# A nanobody against an Xre-like antitoxin domain

The nanobody covered a mostly helical surface and the extended N-terminal tail of its target, an antitoxin Xre-like helix-turn-helix domain-containing protein from an unclassified Microbulbifer. All structures and outcomes here were computed predictions, untested by experiment.

Target: MAIPAHAPQVSEDQVLLEAVLNTADHLGFKKKELSEIIHLDERTLRRRSGLAPQSAEGQLALLLVRAYRSAFVLMGGEEGARTWFATANRAL

Starting nanobody: QVQLVESGGGLVQAGGSLRLSCAASGSFFGLATLGWYRQAPGKQRELVATIKSRSKIEYADSVKGRFTISRDNAKNTVYLQMNSLKPEDTAVYYCRHKTYDYNRAADYWGQGTQVTVSS

Numbering runs sequentially along each chain, not by an antibody scheme. Each design was compared with its parent, the best design up to then.

## 1. Positions 53 and 107

The mutations were S to H at position 53 in CDR2 and D to K at position 107 in CDR3. The old residues touched target D25 and V10, respectively. The pair left the nanobody an equally good predicted binder. H53 reached target L21 and N22, but K107 found no steady partner and the pose shifted, so gains and losses may have cancelled.

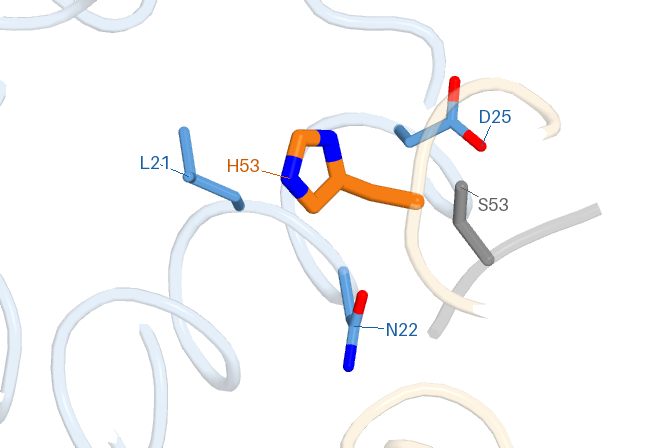
S to H at position 53 by target L21, N22 and D25, with the old side chain gray, the new orange and the target blue. The close-ups each come from a single predicted structure, whose polar contacts are dashed; the discussion ignores those that don't recur across predictions.

## 2. Positions 30 and 105

G to A at position 30 in CDR1 accompanied A to V at position 105 in CDR3. G30 made a backbone hydrogen bond to target H26, while A105 lay against target E12 and V15. When assessed, the design underperformed the parent in predicted binding. No reliable pose emerged, leaving the cause unclear.

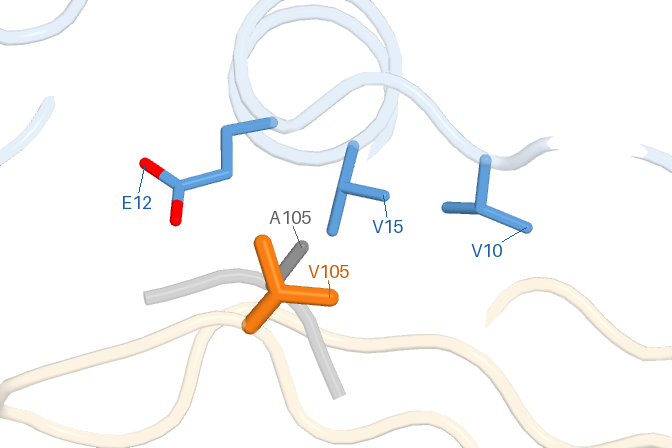
A to V at position 105, near target V10, E12 and V15.

## 3. Positions 31 and 100

The mutations were L to Q at position 31 in CDR1 and Y to W at position 100 in CDR3. L31 rested on target V65 and Y68; Y100 hydrogen-bonded to target E12 and lay among V15, L16, P53 and L62. With both made, the nanobody was expected to bind better, and it became the parent. Q31 added hydrogen bonds to target T23 and the V65 backbone. W100 lost the bond to E12, but its larger ring may have filled the hydrophobic patch better.

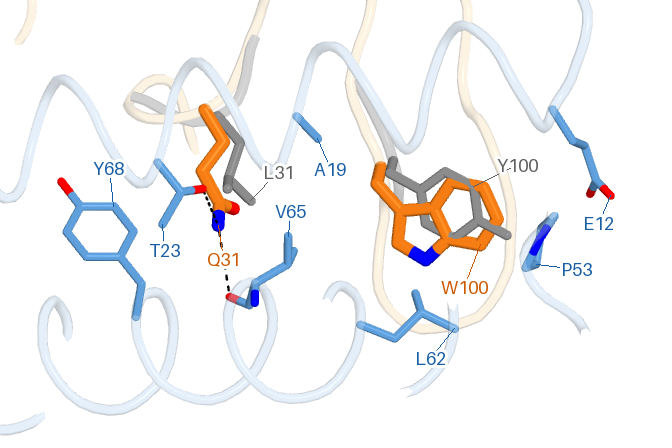
Y to W at position 100 and L to Q at position 31, among target E12, T23, L62, V65 and Y68.

## 4. Positions 53, 96 and 101

This design combined S to L at position 53, R to I at position 96 and D to E at position 101. S53 hydrogen-bonded to target D25, R96 grazed target P8 and V10, and D101 formed a salt bridge with target R69. The mutations left a far weaker predicted binder. Its pose was uncertain, though disturbed polar pairings were a possible cause.

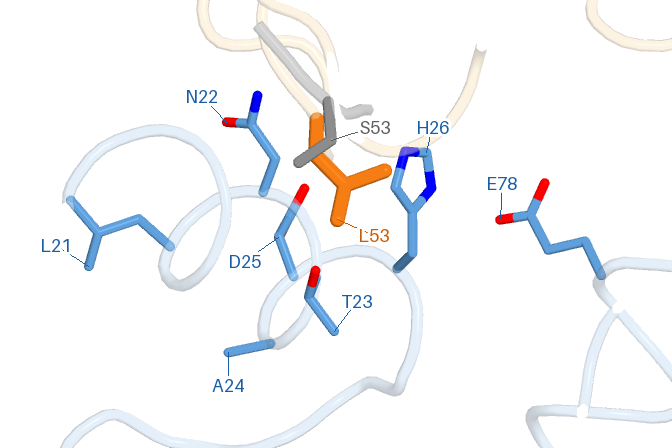
S to L at position 53, overlaid on the parent's pose near target N22, D25 and H26.

## 5. Positions 53 and 54

S to A at position 53 came with R to G at position 54. S53 bonded to target D25; R54 paired with target E78 but sat near the like-charged R82. The modelled design performed like the parent. A53 settled against target L21 and N22, while G54 only brushed D25. Nearby repulsion may have offset the old salt bridge's value.

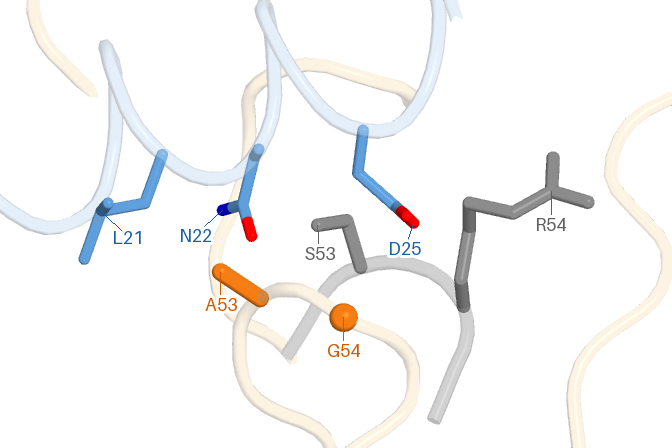
S to A at position 53 and R to G at position 54 by target L21, N22 and D25, with the parent overlaid on the new pose.

## 6. Positions 28, 96 and 105

The mutations were F to Y at position 28, R to A at position 96 and A to S at position 105. In CDR1, F28 lay against target Y68, R69 and F72; R96 skimmed the target's tail, and A105 touched target E12 and V15. With these made, binding was predicted to worsen. Y28 kept only R69, and the pose shifted, breaking binder T33's hydrogen bonds to target E18 and N22, which plausibly contributed.

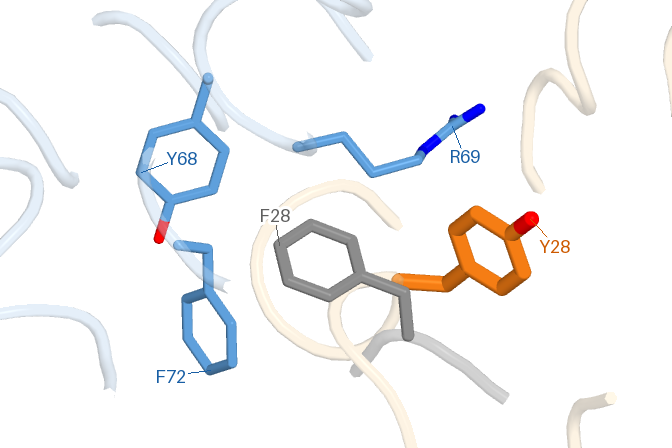
F to Y at position 28, beside target Y68, R69 and F72.

## 7. Positions 32 and 53

A to L at position 32 joined S to N at position 53. The A32 backbone bonded to target N22, and S53 to target D25. The pair left a weaker predicted binder. Both hydrogen bonds vanished, perhaps because leucine crowded CDR1 away from the helix.

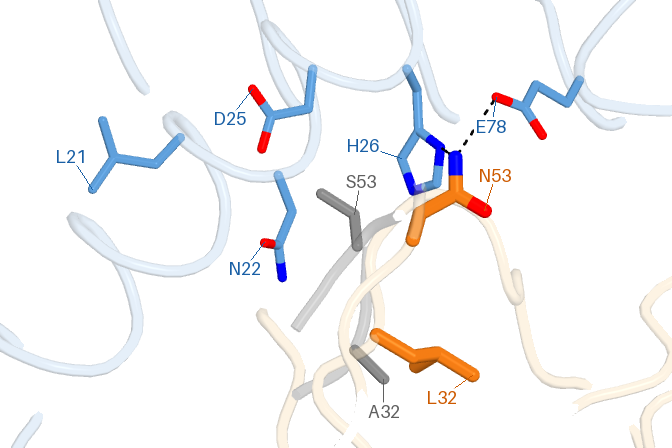
S to N at position 53 and A to L at position 32, near target N22, D25 and H26.

## 8. Positions 54 and 104

The mutations were R to K at position 54 and R to N at position 104. R54 touched target H26 and E78, while R104, in CDR3, hardly reached target E12. When assessed, the design matched the parent in predicted binding. Neither replacement held a steady contact, suggesting that both arginines were dispensable.

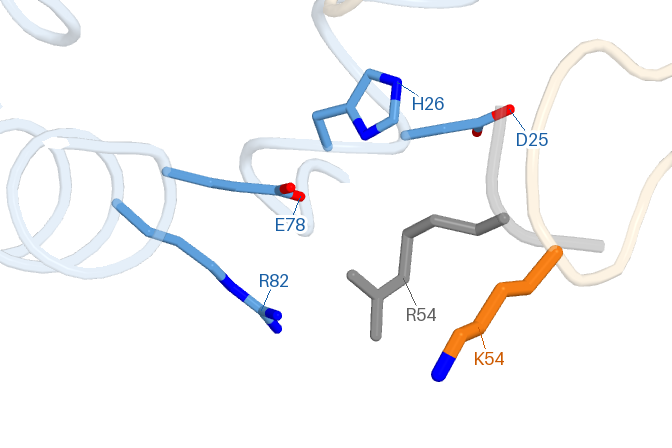
R to K at position 54, near target H26, E78 and R82.

## 9. Positions 54 and 104

The same arginines, beside target E78 and E12, underwent R to E at position 54 and R to S at position 104. With these made, the nanobody was expected to bind equally well. Neither new residue engaged the target, although binder K56 gained a salt bridge to target D25. Charge at position 54 seemed to matter little.

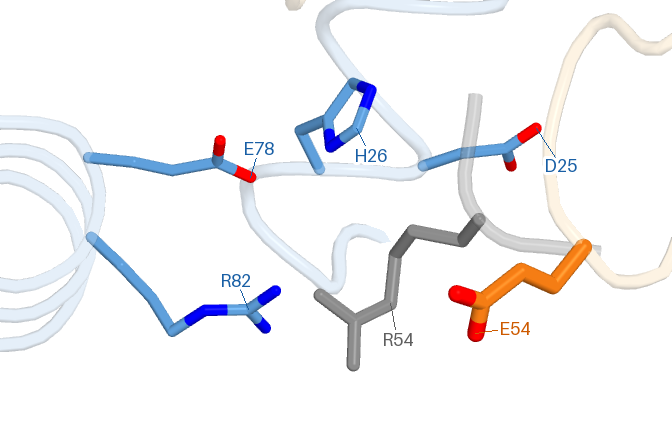
R to E at position 54, near target H26, E78 and R82.

## 10. Positions 52, 100 and 101

This design combined K to D at position 52, W to E at position 100 and D to L at position 101. K52 grazed target E18 and N22, W100 covered the hydrophobic patch, and D101 paired with target R69. The mutations left a far weaker predicted binder, with no dependable pose. Trading a packed ring for a charge and removing a salt bridge could each have been costly.

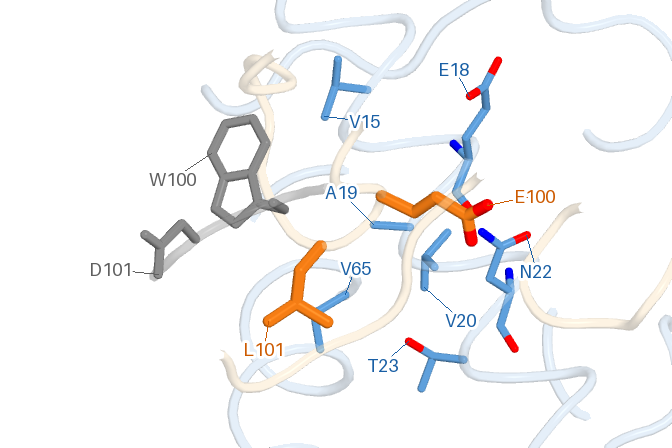
W to E at position 100 and D to L at position 101, overlaid on the parent's pose near target V15, A19 and V65.

## 11. Positions 28, 53 and 102

The mutations were F to R at position 28, S to R at position 53 and Y to P at position 102. F28 touched target Y68, R69 and F72, S53 bonded to target D25, and the Y102 backbone bonded to target R66. The modelled design fell far below the parent and had no reliable pose. R28 may have been repelled by target R69, and proline may have distorted CDR3.

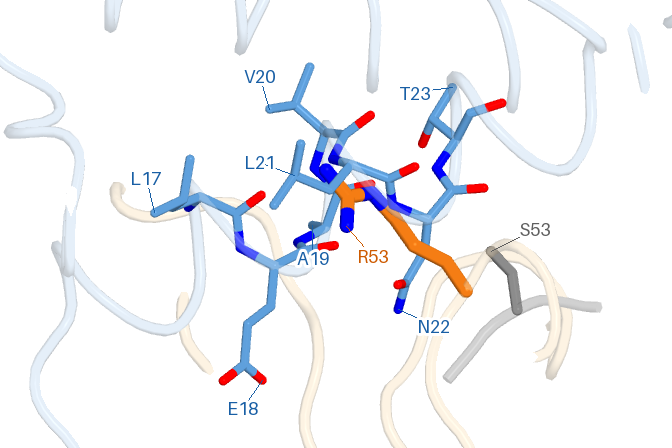
S to R at position 53, overlaid on the parent's pose near target E18, L21 and N22.

## 12. Positions 53 and 102

S to A at position 53 accompanied Y to R at position 102, replacing residues that bonded to target D25 and R66. With both made, predicted binding stayed about level. The new residues made only glancing contacts, but a new backbone bond from binder W100 to target R69 may have compensated.

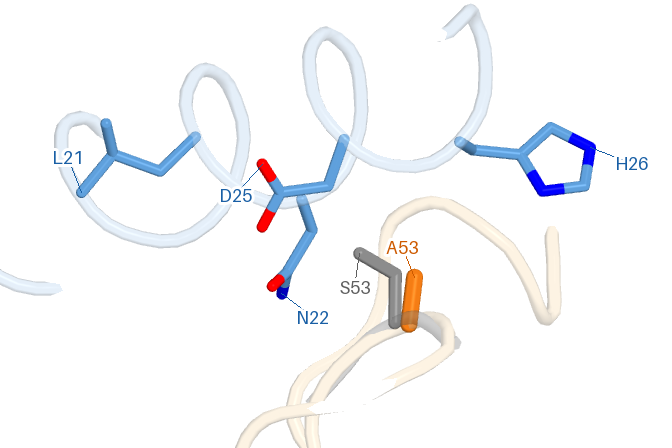
S to A at position 53, near target L21, N22, D25 and H26.

## 13. Positions 30, 98 and 99

The mutations were G to I at position 30, K to R at position 98 and T to S at position 99. G30 bonded to target H26; in CDR3, K98 formed a salt bridge with target E18 and T99 brushed target V15. Together they left a stronger predicted binder, the new parent. I30 added packing against target H26, F72 and E78, R98 kept the bridge while reaching target V10, and S99 changed little. The extra packing probably helped.

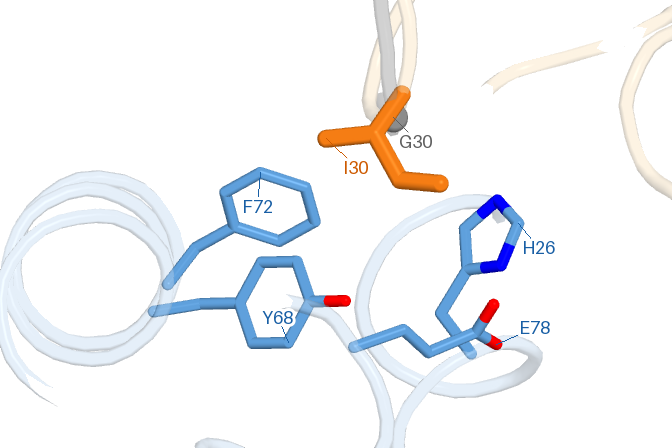
G to I at position 30, among target H26, Y68, F72 and E78.

## 14. Positions 53 and 54

S to Q at position 53 came with R to Y at position 54. S53 bonded to target D25, and R54 to target H26 and E78. The modelled design outperformed the parent and replaced it. Q53 lay against target L21 and N22, while Y54 rested on target D25 and K31 and hydrogen-bonded to the F29 backbone. This new foothold apparently outweighed the contacts lost, including some at binder I30.

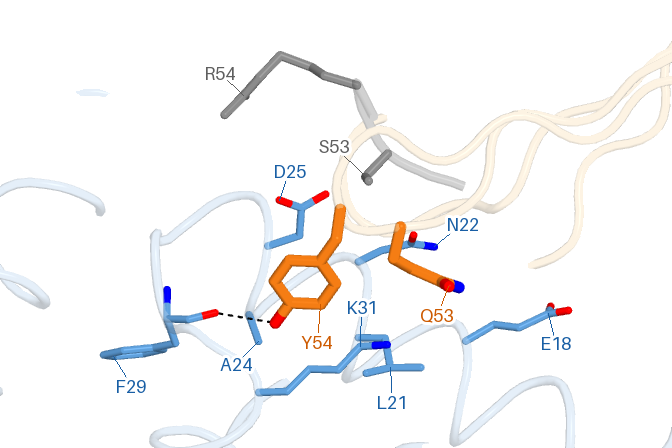
R to Y at position 54 and S to Q at position 53 by target L21, D25, F29 and K31, with the parent overlaid on the new pose.

## 15. Positions 30 and 54

The mutations were I to L at position 30 and Y to F at position 54. I30 touched target H26 and Y68, and Y54 bonded to the target's F29 backbone. With both made, the nanobody was expected to bind worse. L30 exchanged Y68 for target F72 and E78. F54 still packed but lost the bond to F29, suggesting that the hydroxyl mattered.

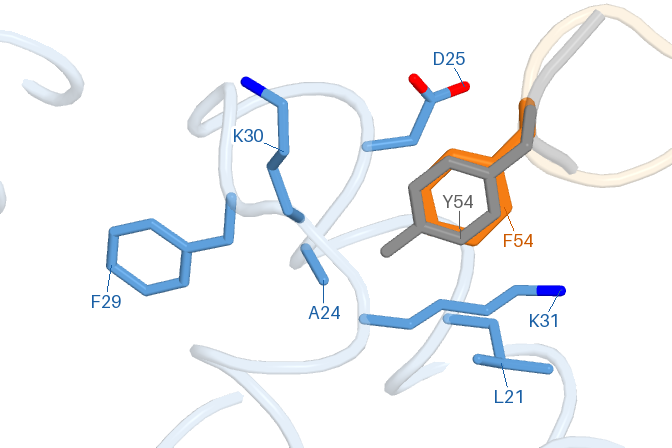
Y to F at position 54, near target L21, D25, F29 and K31.

## 16. Positions 28 and 33

F to Y at position 28 joined T to S at position 33. F28 touched target R69 and F72; T33 bonded to target E18 and N22 and packed against E18. The pair left a weaker predicted binder. Y28 kept both neighbors, and S33 kept the bonds but not the packing. The missing methyl or added hydroxyl could have been responsible.

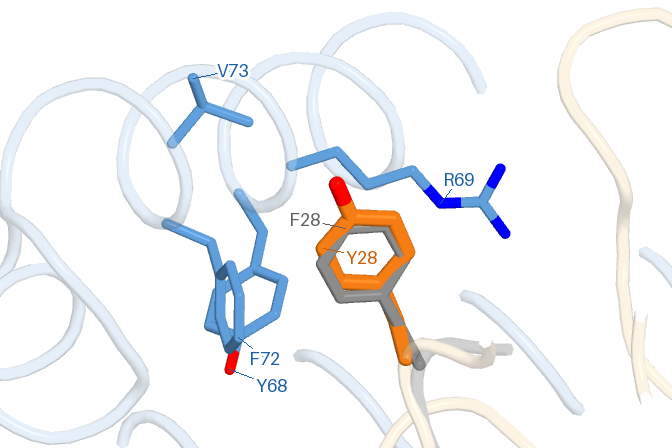
F to Y at position 28, beside target Y68, R69 and F72.

## What the predictions favored

Design 14 was the best overall, carrying the mutations of designs 3, 13 and 14. It was predicted to bind far better than the starting nanobody, with a confidently modelled interface.

Final nanobody: QVQLVESGGGLVQAGGSLRLSCAASGSFFIQATLGWYRQAPGKQRELVATIKQYSKIEYADSVKGRFTISRDNAKNTVYLQMNSLKPEDTAVYYCRHRSWDYNRAADYWGQGTQVTVSS

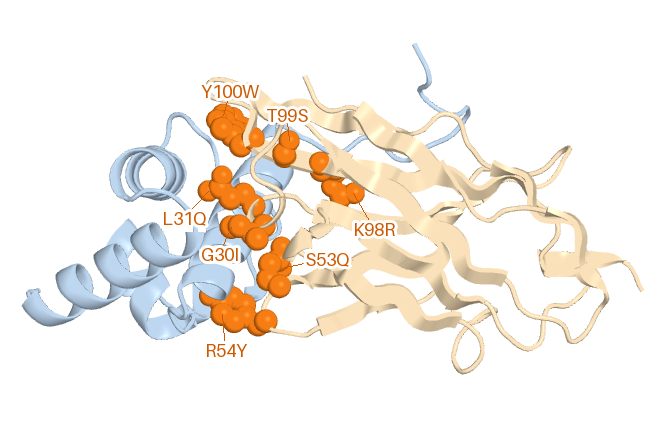
The final complex, with the target pale blue, the nanobody pale orange and the mutated side chains as orange spheres.

Because mutations came in groups, individual preferences remained inferences. In CDR3, the predictions favored a large aromatic at position 100 over target V15, L16, P53 and L62, and a positive residue at 98 opposite target E18. In CDR1, they favored hydrophobic F28 and I30 around target H26, Y68 and F72, with polar Q31, small A32 and T33 bonding to the helix that carries target N22. In CDR2, they favored Q53 against target L21 and a tyrosine at 54 whose hydroxyl reached the target's F29 backbone. Framework residues covered the target's tail.

The predictions argued against replacing F28, A105 or D101, enlarging A32, and placing an acid at 100 or a proline at 102. Exchanging charges at 54 and 104 brought no predicted gain.